# Redesigning a nanobody against a winged helix-turn-helix regulator

The target is a winged helix-turn-helix transcriptional regulator from Methanobrevibacter sp., possibly just one domain. All structures and binding outcomes here are computed predictions, not assay measurements.

Target: MNVNTQLNNFPIDNVVQLIRKKWVVQIINDLFFGKTRFHEFKENRPKLSNRVLSSCLKDMEENGLINRIVDRYDKKNVRYYLTEKGQALNKIIYEMAIFSVDNENYTDQTKTELKSVFREKLL

Starting nanobody: QVQLVESGGGLVQPGGSLRLSCAASRSTVKIIMMGWYRQAPGKERESVASHNNFGNTDYADSVKGRFTISRDNAKNTVYLQMNSLKPEDTAVYYCTTLLDGSRELSWGQGTQVTVSS

The two are predicted to dock like this:
């Protein structure tokens, strides 16, 4: 089977369905930046309700993007980590961040600093 | 399924240093996070430090600036450099890993760290 036949099946739809759901991209970015707890995903997001966040995290787990960890020896809150599949989205999240930085009204110094942070965290 | 072998624990005076290491056996499933927990006598087990595949580190507030976690991915080994040790750091330290797709951490048997005059 050649490359032209594979392009006609248009496999990009699968990844579009994973990332187009509300909050998924933002939560994946948070996970790349080291956030692991439910309340951390809500920080500075007053429009993100507990119900919506719970549903989003459940969908992400069912799609194999995150691990949800409840360890009987750790009485702390539940934690979330990117799976290998979830980590493979790193370059997609990176390019979305770069696009956003370039299309916002930042100073050139701020753009450079933000891009450096995203490069370090995602690449 | 992964086996964890910890080393480097011991007795040290306040202000001293220790370096813990933990080697994980090879696994058919990727290790996506390695870390350290500790349990002091009469206290709950708590997270100390973690290191994921993308270089993100997380530390308990009580150890920030004193402890440093590092990871050698080629050897599946995680290290905990513990500096400026205090008596309240006395605990059993457990190496932990998270395997891809798992809902639970894998645990080592623990190594004792005692900080005493």
């Amino acid at each position: 089977m050649n490359v032209n036949t594979q392009l006609n099946n248009f496999p990009i739809d699968n990844v579009v369905q994973l990332i187009r759901k509300k909050w998924v991209v933002q939560i994946i970015n948070d996970l790349f930046f080291g956030k692991t707890r439910f309340h951390e995903f809500k920080e500075n997001r007053p429009k993100l309700s507990n119900r919506v966040l719970s549903s989003c995290l459940k969908d992400m787990e069912e799609n194999g993007l995150i691990n949800r960890i409840v360890d009987r020896y750790d009485k702390k809150n539940v934690r979330y980590y990117l799976t290998e599949k979830g980590q493979a989205l790193n370059k997609i999240i990176y390019e979305m961040a770069i696009f956003s930085v370039d299309n916002e009204n930042y100073t050139d110094q701020t753009k450079t600093e933000l891009k450096s942070v995203f490069r370090e965290k995602l690449l | 399924q992964v086996q964890l072998v910890e080393s480097g624990g011991g007795l040290v005076q306040p202000g001293g240093s220790l370096r813990l290491s933990c080697a994980a056996s090879r696994s058919t499933v990727k290790i996506i996070m390695m870390g350290w927990y500790r349990q002091a006598p009469g206290k709950e087990r708590e997270s100390v430090a973690s290191h994921n595949n993308f270089g993100n580190t997380d530390y308990a507030d009580s150890v920030k600036g004193r402890f440093t976690i590092s990871r050698d991915n080629a050897k599946n080994t995680v290290y905990l450099q513990m500096n400026s040790l205090k008596p309240e750091d006395t605990a059993v330290y457990y190496c932990t890993t998270l395997l891809d797709g798992s809902r639970e951490l894998s645990w080592g048997q623990g190594t004792q760290v005692t900080v005493s005059s």

Numbering is sequential along each chain, without an antibody scheme. The nanobody's CDR1 rests on target Tyr81 and Glu84, while CDR2 meets the helical residues Phe32, Gln87 and Lys121. CDR3 crosses the target strand carrying Asn67 and Ile69, and the framework touches the loop around Tyr73.

Each mutant carries substitutions in the binder and is compared with the reference, the best design so far.

## Across the three loops

Problem: What do Ile32→Val, Met33→Tyr and Asn53→Ile do together?

Solution: The mutant comes out far behind in the prediction, with no reliable pose. Ile32 only grazes the target, but Met33 lies against target Tyr81 and Asn53 hydrogen-bonds to target Gln87. Tyrosine may crowd the former, and isoleucine's side chain cannot bond to the latter.

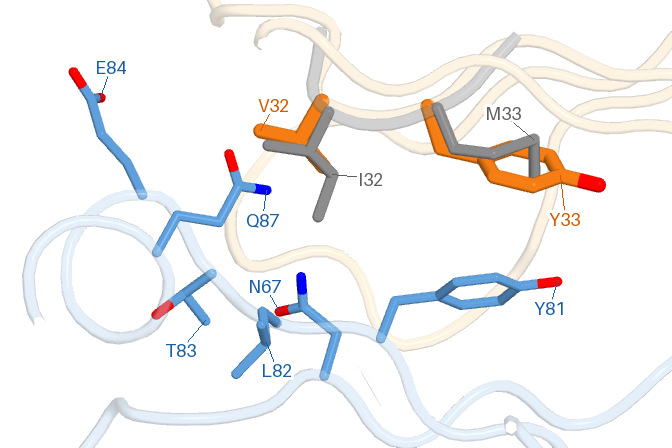
Ile32→Val and Met33→Tyr near target Tyr81 and Gln87, with old side chains gray, new ones orange and target residues blue. The close-ups each come from a single predicted structure, whose polar contacts are dashed; the discussion ignores those that don't recur across predictions.

Problem: How do Asn56→Ile, Ser102→Gly and Leu105→Ser fare?

Solution: The predicted effect is strongly negative, and placement becomes uncertain. Ser102 hardly touches the target, and Leu105 bonds through its backbone. The likelier loss is Asn56, which hydrogen-bonds to target Lys121 and the Phe32 backbone.

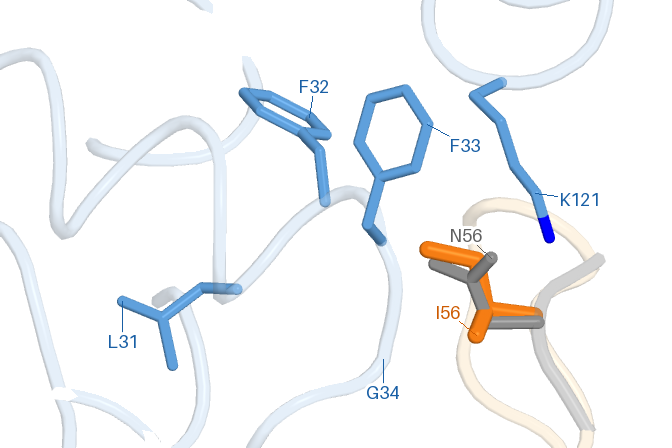
Asn56→Ile, overlaid on the earlier pose, near target Phe32 and Lys121.

Problem: What if Asn56→Ile accompanies Asp100→Arg and Leu105→Arg?

Solution: This mutant is far inferior by the score and has no dependable pose. Arginine might seem a better neighbour for target Glu84, but Asp100 hydrogen-bonds to that residue's backbone despite their like charges. Asn56 is also gone, so the charge reversal cannot be judged alone.

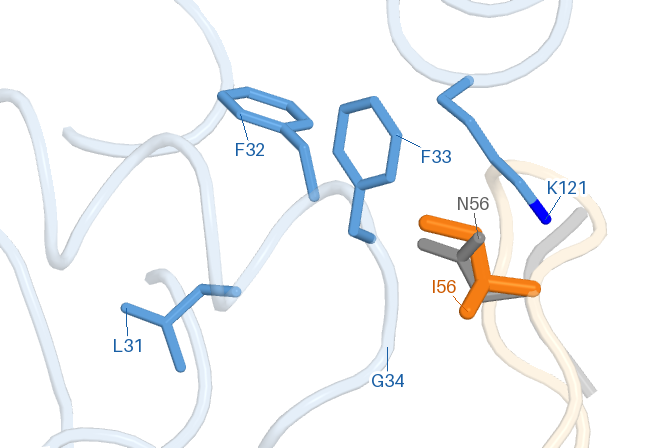
Asn56→Ile beside target Phe32, Gly34 and Lys121.

Problem: What does Gly101→Pro do in CDR3?

Solution: It falls far behind in the prediction, without a settled pose. Gly101 makes a backbone hydrogen bond to target Asn67. Proline lacks an amide hydrogen and restricts the backbone, so it may disrupt this arrangement.

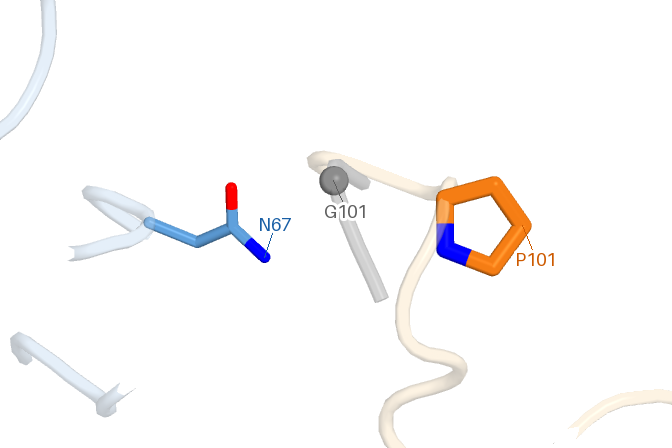
Gly101→Pro beside target Asn67.

Problem: And Asn52→Leu, Asp58→Glu and Glu104→Pro?

Solution: The predicted effect is large and negative, leaving no trustworthy pose. Asn52 and Glu104 merely brush the target, while Asp58 forms a salt bridge with target Arg79. A longer acid could misalign that pair, or proline could distort CDR3.

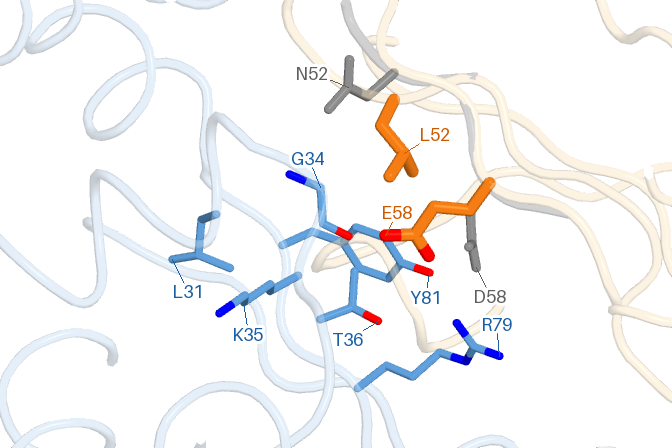
Asp58→Glu and Asn52→Leu, overlaid on the earlier pose, near target Arg79 and Leu31.

## The target's strands and the Glu84 helix

Problem: How does Leu98→Phe compare?

Solution: By the score it is far inferior, and its pose is unresolved. Leu98 nestles against target Asn67, Ile69 and Tyr81. Phenylalanine is also hydrophobic, so its larger, rigid ring is the probable difficulty.

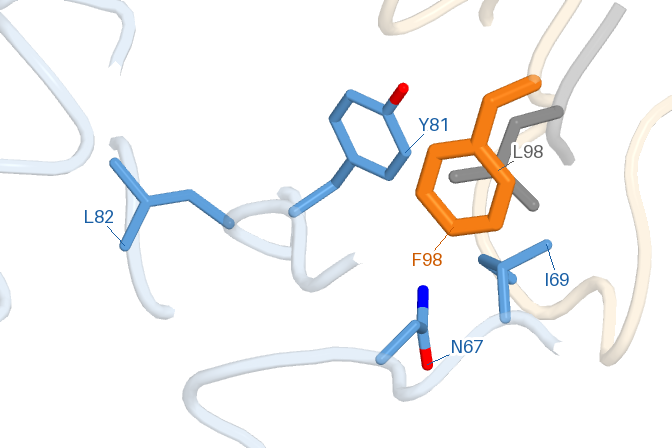
Leu98→Phe among target Asn67, Ile69 and Tyr81.

Problem: What follows from Lys30→Tyr, Ile32→Thr and Leu105→Lys?

Solution: The mutant lands far behind in the prediction and cannot be placed reliably. Lys30 rests against target Glu84, where tyrosine removes a complementary charge. That may matter, though the other substitutions could contribute.

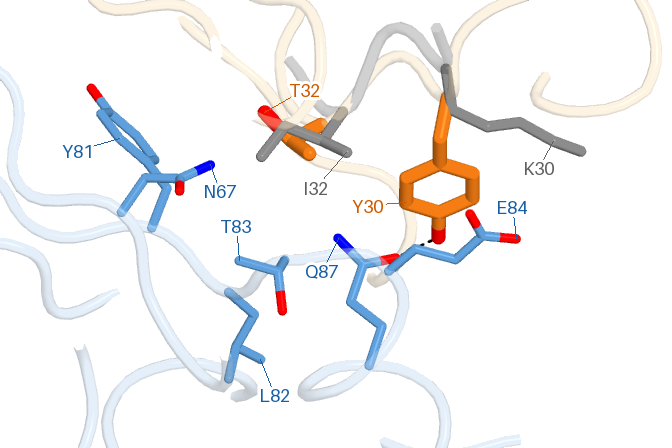
Ile32→Thr and Lys30→Tyr near target Thr83 and Glu84.

Problem: What about Gly101→Asp?

Solution: The predicted effect is negative, though milder than proline's, and the pose is again uncertain. Aspartate keeps its amide hydrogen, which suggests that the loop beside target Asn67 also relies on glycine's smallness or flexibility.

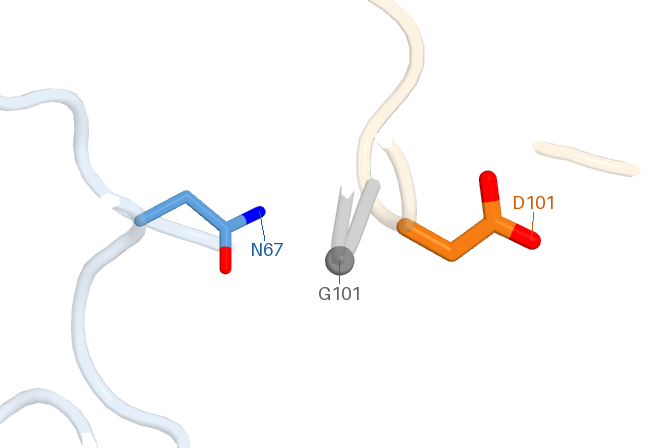
Gly101→Asp beside target Asn67.

Problem: What does Ile32→Asn do alone?

Solution: It comes out ahead in the prediction and becomes the reference. Where isoleucine only skims the surface, asparagine sits against target Thr83 and hydrogen-bonds to target Gln87, plausibly suiting this polar patch. Binder Glu44 also gains a salt bridge with target Lys76, and binder Asn52 a bond to the target's Phe32 backbone.

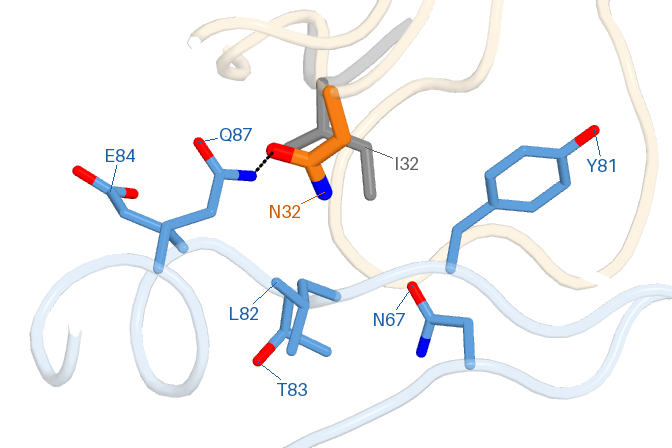
Ile32→Asn near target Thr83 and Gln87.

Problem: From there, how do Val29→Leu, Asn32→Ile and Asn52→Asp fare?

Solution: The mutant is superior by the score, so all three carry forward. The restored Ile32 now lies against target Tyr81 and Thr83, and binder Phe54 gains a backbone bond to target Lys121. Yet Leu29 makes no lasting contact, and the hydrogen bonds from 32 and 52 disappear along with the Glu44 bridge. The contacts do not clearly explain the gain.

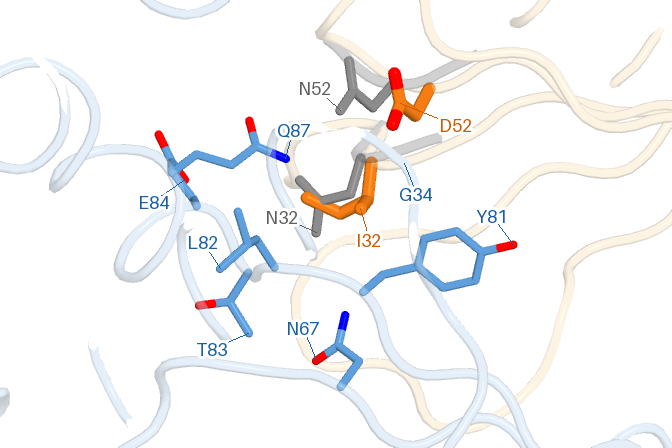
Asn32→Ile and Asn52→Asp near target Tyr81, Thr83 and Gly34.

## CDR3 and the loops beside it

Problem: What happens with Met33→Leu, Ser102→Leu and Glu104→Asp?

Solution: The predicted effect is positive, making this the reference. Leu33 keeps the contact with target Tyr81, and position 102 remains marginal. Unlike the longer glutamate, Asp104 forms a salt bridge with target Arg72, a plausible but unisolated source of the gain.

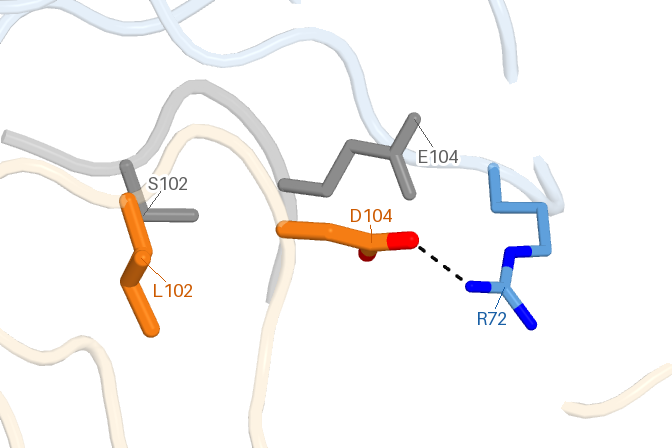
Glu104→Asp and Ser102→Leu, with target Arg72.

Problem: How do Lys30→Asn, Asn53→Leu and Asn56→Ile compare?

Solution: They put the mutant far behind in the prediction, with no credible pose. The charge beside target Glu84 goes, as do the amides bonding to target Gln87, Phe32 and Lys121. Hydrocarbon side chains probably leave those partners unsatisfied.

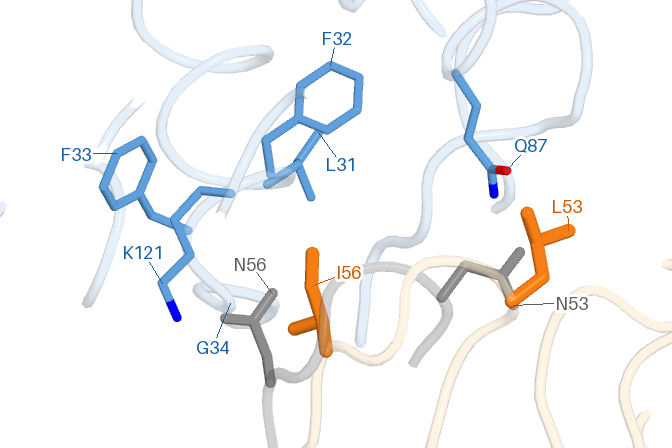
Asn56→Ile and Asn53→Leu near target Phe32, Gln87 and Lys121.

Problem: What do Leu98→Gly, Leu102→Trp and Arg103→Phe bring?

Solution: The result is inferior by the score. The binder shifts, setting Trp102 against target Val70, Arg72 and Lys75, and Phe103 against target Asp71. These contacts apparently fail to repay the loss of Leu98's packing and Arg103's salt bridge with target Glu61.

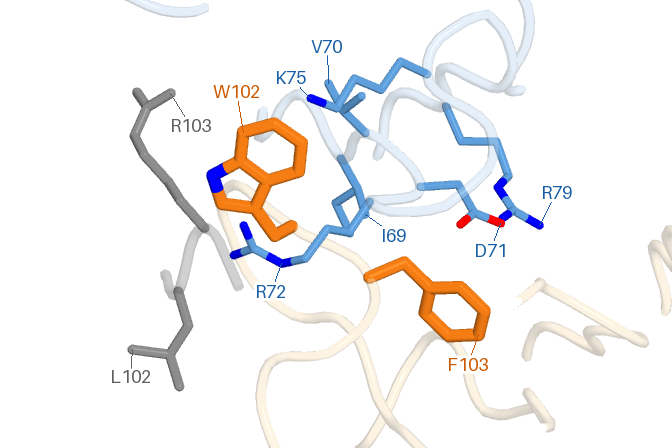
Arg103→Phe and Leu102→Trp near target Val70, Asp71 and Arg72, with the old binder overlaid on the new pose.

Problem: And Asn56→Phe, Leu98→Met and Arg103→Asn?

Solution: The predicted effect is strongly negative, and no firm pose emerges. Phenylalanine cannot reproduce Asn56's hydrogen bonds, and neutral asparagine cannot form a salt bridge with target Glu61. Methionine's contribution is unknown.

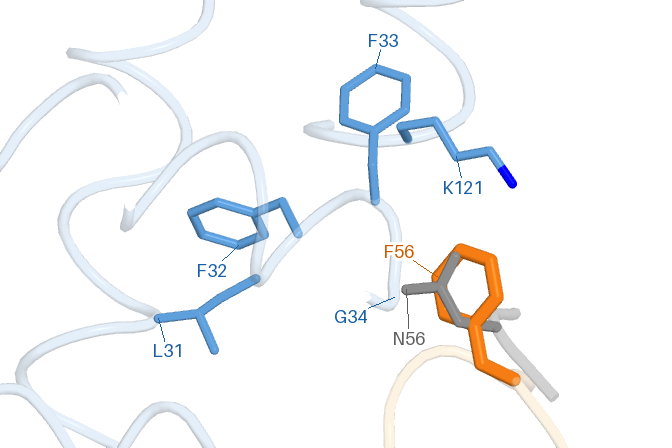
Asn56→Phe near target Phe32, Phe33 and Lys121.

Problem: Where do Asn56→Lys, Asp100→Ala and Arg103→Asp lead?

Solution: The mutant comes out far behind in the prediction. In a shifted pose, Lys56 pairs with target Glu40 and leaves Asn56's partners. Ala100 loses target Thr83 and Glu84, and Asp103 loses target Glu61. One new salt bridge seems poor compensation.

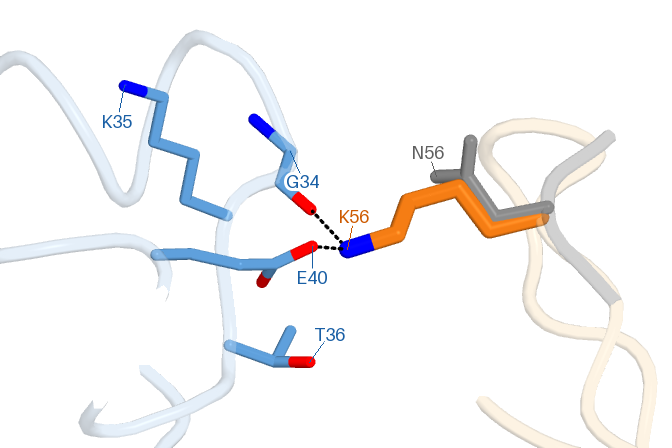
Asn56→Lys near target Glu40, with the old binder overlaid on the new pose.

Problem: How do Lys30→Ser, Leu33→Met and Leu102→Gly fare?

Solution: This mutant is inferior by the score. Ser30 hydrogen-bonds to target Glu84, Met33 still meets target Tyr81, and binder Gly101 and Gly102 make backbone bonds to target Asn67. Losing lysine's charge, or Asp100's contact with target Thr83, may outweigh these bonds, but the contacts are inconclusive.

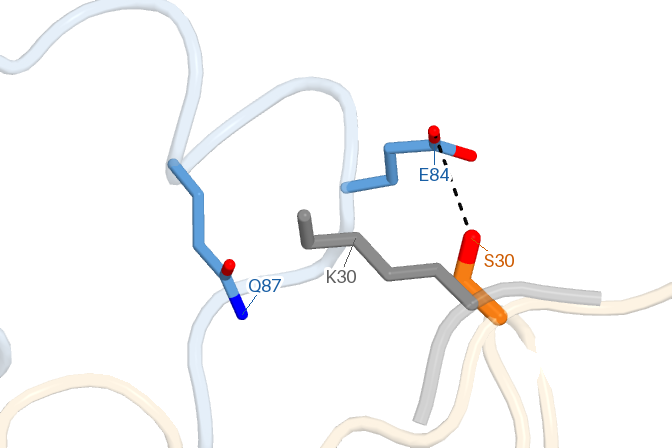
Lys30→Ser near target Glu84 and Gln87.

Problem: What if Leu33→Met, Asp52→Asn and Asp104→Glu restore three starting residues?

Solution: The predicted effect is large and negative, with no reliable pose. Glutamate may forfeit the bridge to target Arg72, although that hardly explains why residues accommodated at the start now leave the pose uncertain.

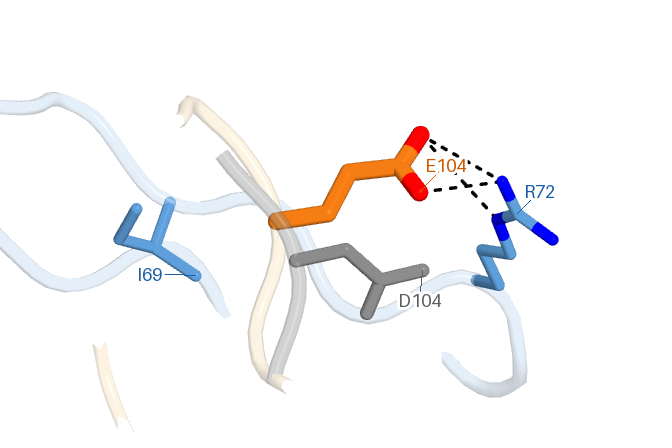
Asp104→Glu near target Ile69 and Arg72.

## What the target wants

The best design carries Val29→Leu, Met33→Leu, Asn52→Asp, Ser102→Leu and Glu104→Asp. It is far superior to the start by the score, and its interface is confidently predicted.

Final nanobody: QVQLVESGGGLVQPGGSLRLSCAASRSTLKIILMGWYRQAPGKERESVASHDNFGNTDYADSVKGRFTISRDNAKNTVYLQMNSLKPEDTAVYYCTTLLDGLRDLSWGQGTQVTVSS

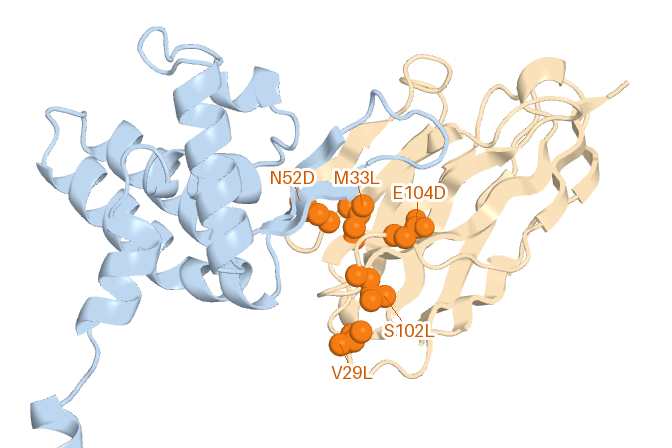
The final complex, with the target pale blue, the binder pale orange and side chains that differ from the start as orange spheres.

The predictions favor moderately sized aliphatic side chains over the target's strands: binder Leu33 on Tyr81, and Leu98 on Ile69 and Tyr81. Binder position 32, beside target Thr83, accepts isoleucine or asparagine, depending on context.

At the target's helices, they favor binder Phe54 against Phe32, flanked by small amides: Asn53 for Gln87, and Asn56 for Lys121 and the Phe32 backbone. Every mutant replacing either asparagine falls far behind, though always with other substitutions present.

Around these, the favored design pairs binder Asp58, Arg103 and Asp104 with target Arg79, Glu61 and Arg72, respectively. It keeps binder Lys30 and Asp100 at target Glu84, and framework Tyr37, Arg45 and Trp107 on target Tyr73.

The clearest things to avoid, each tested alone, are phenylalanine at binder position 98 and proline or aspartate in place of Gly101. The predictions also disfavor combinations that trade established hydrogen bonds and salt bridges for hydrophobic bulk.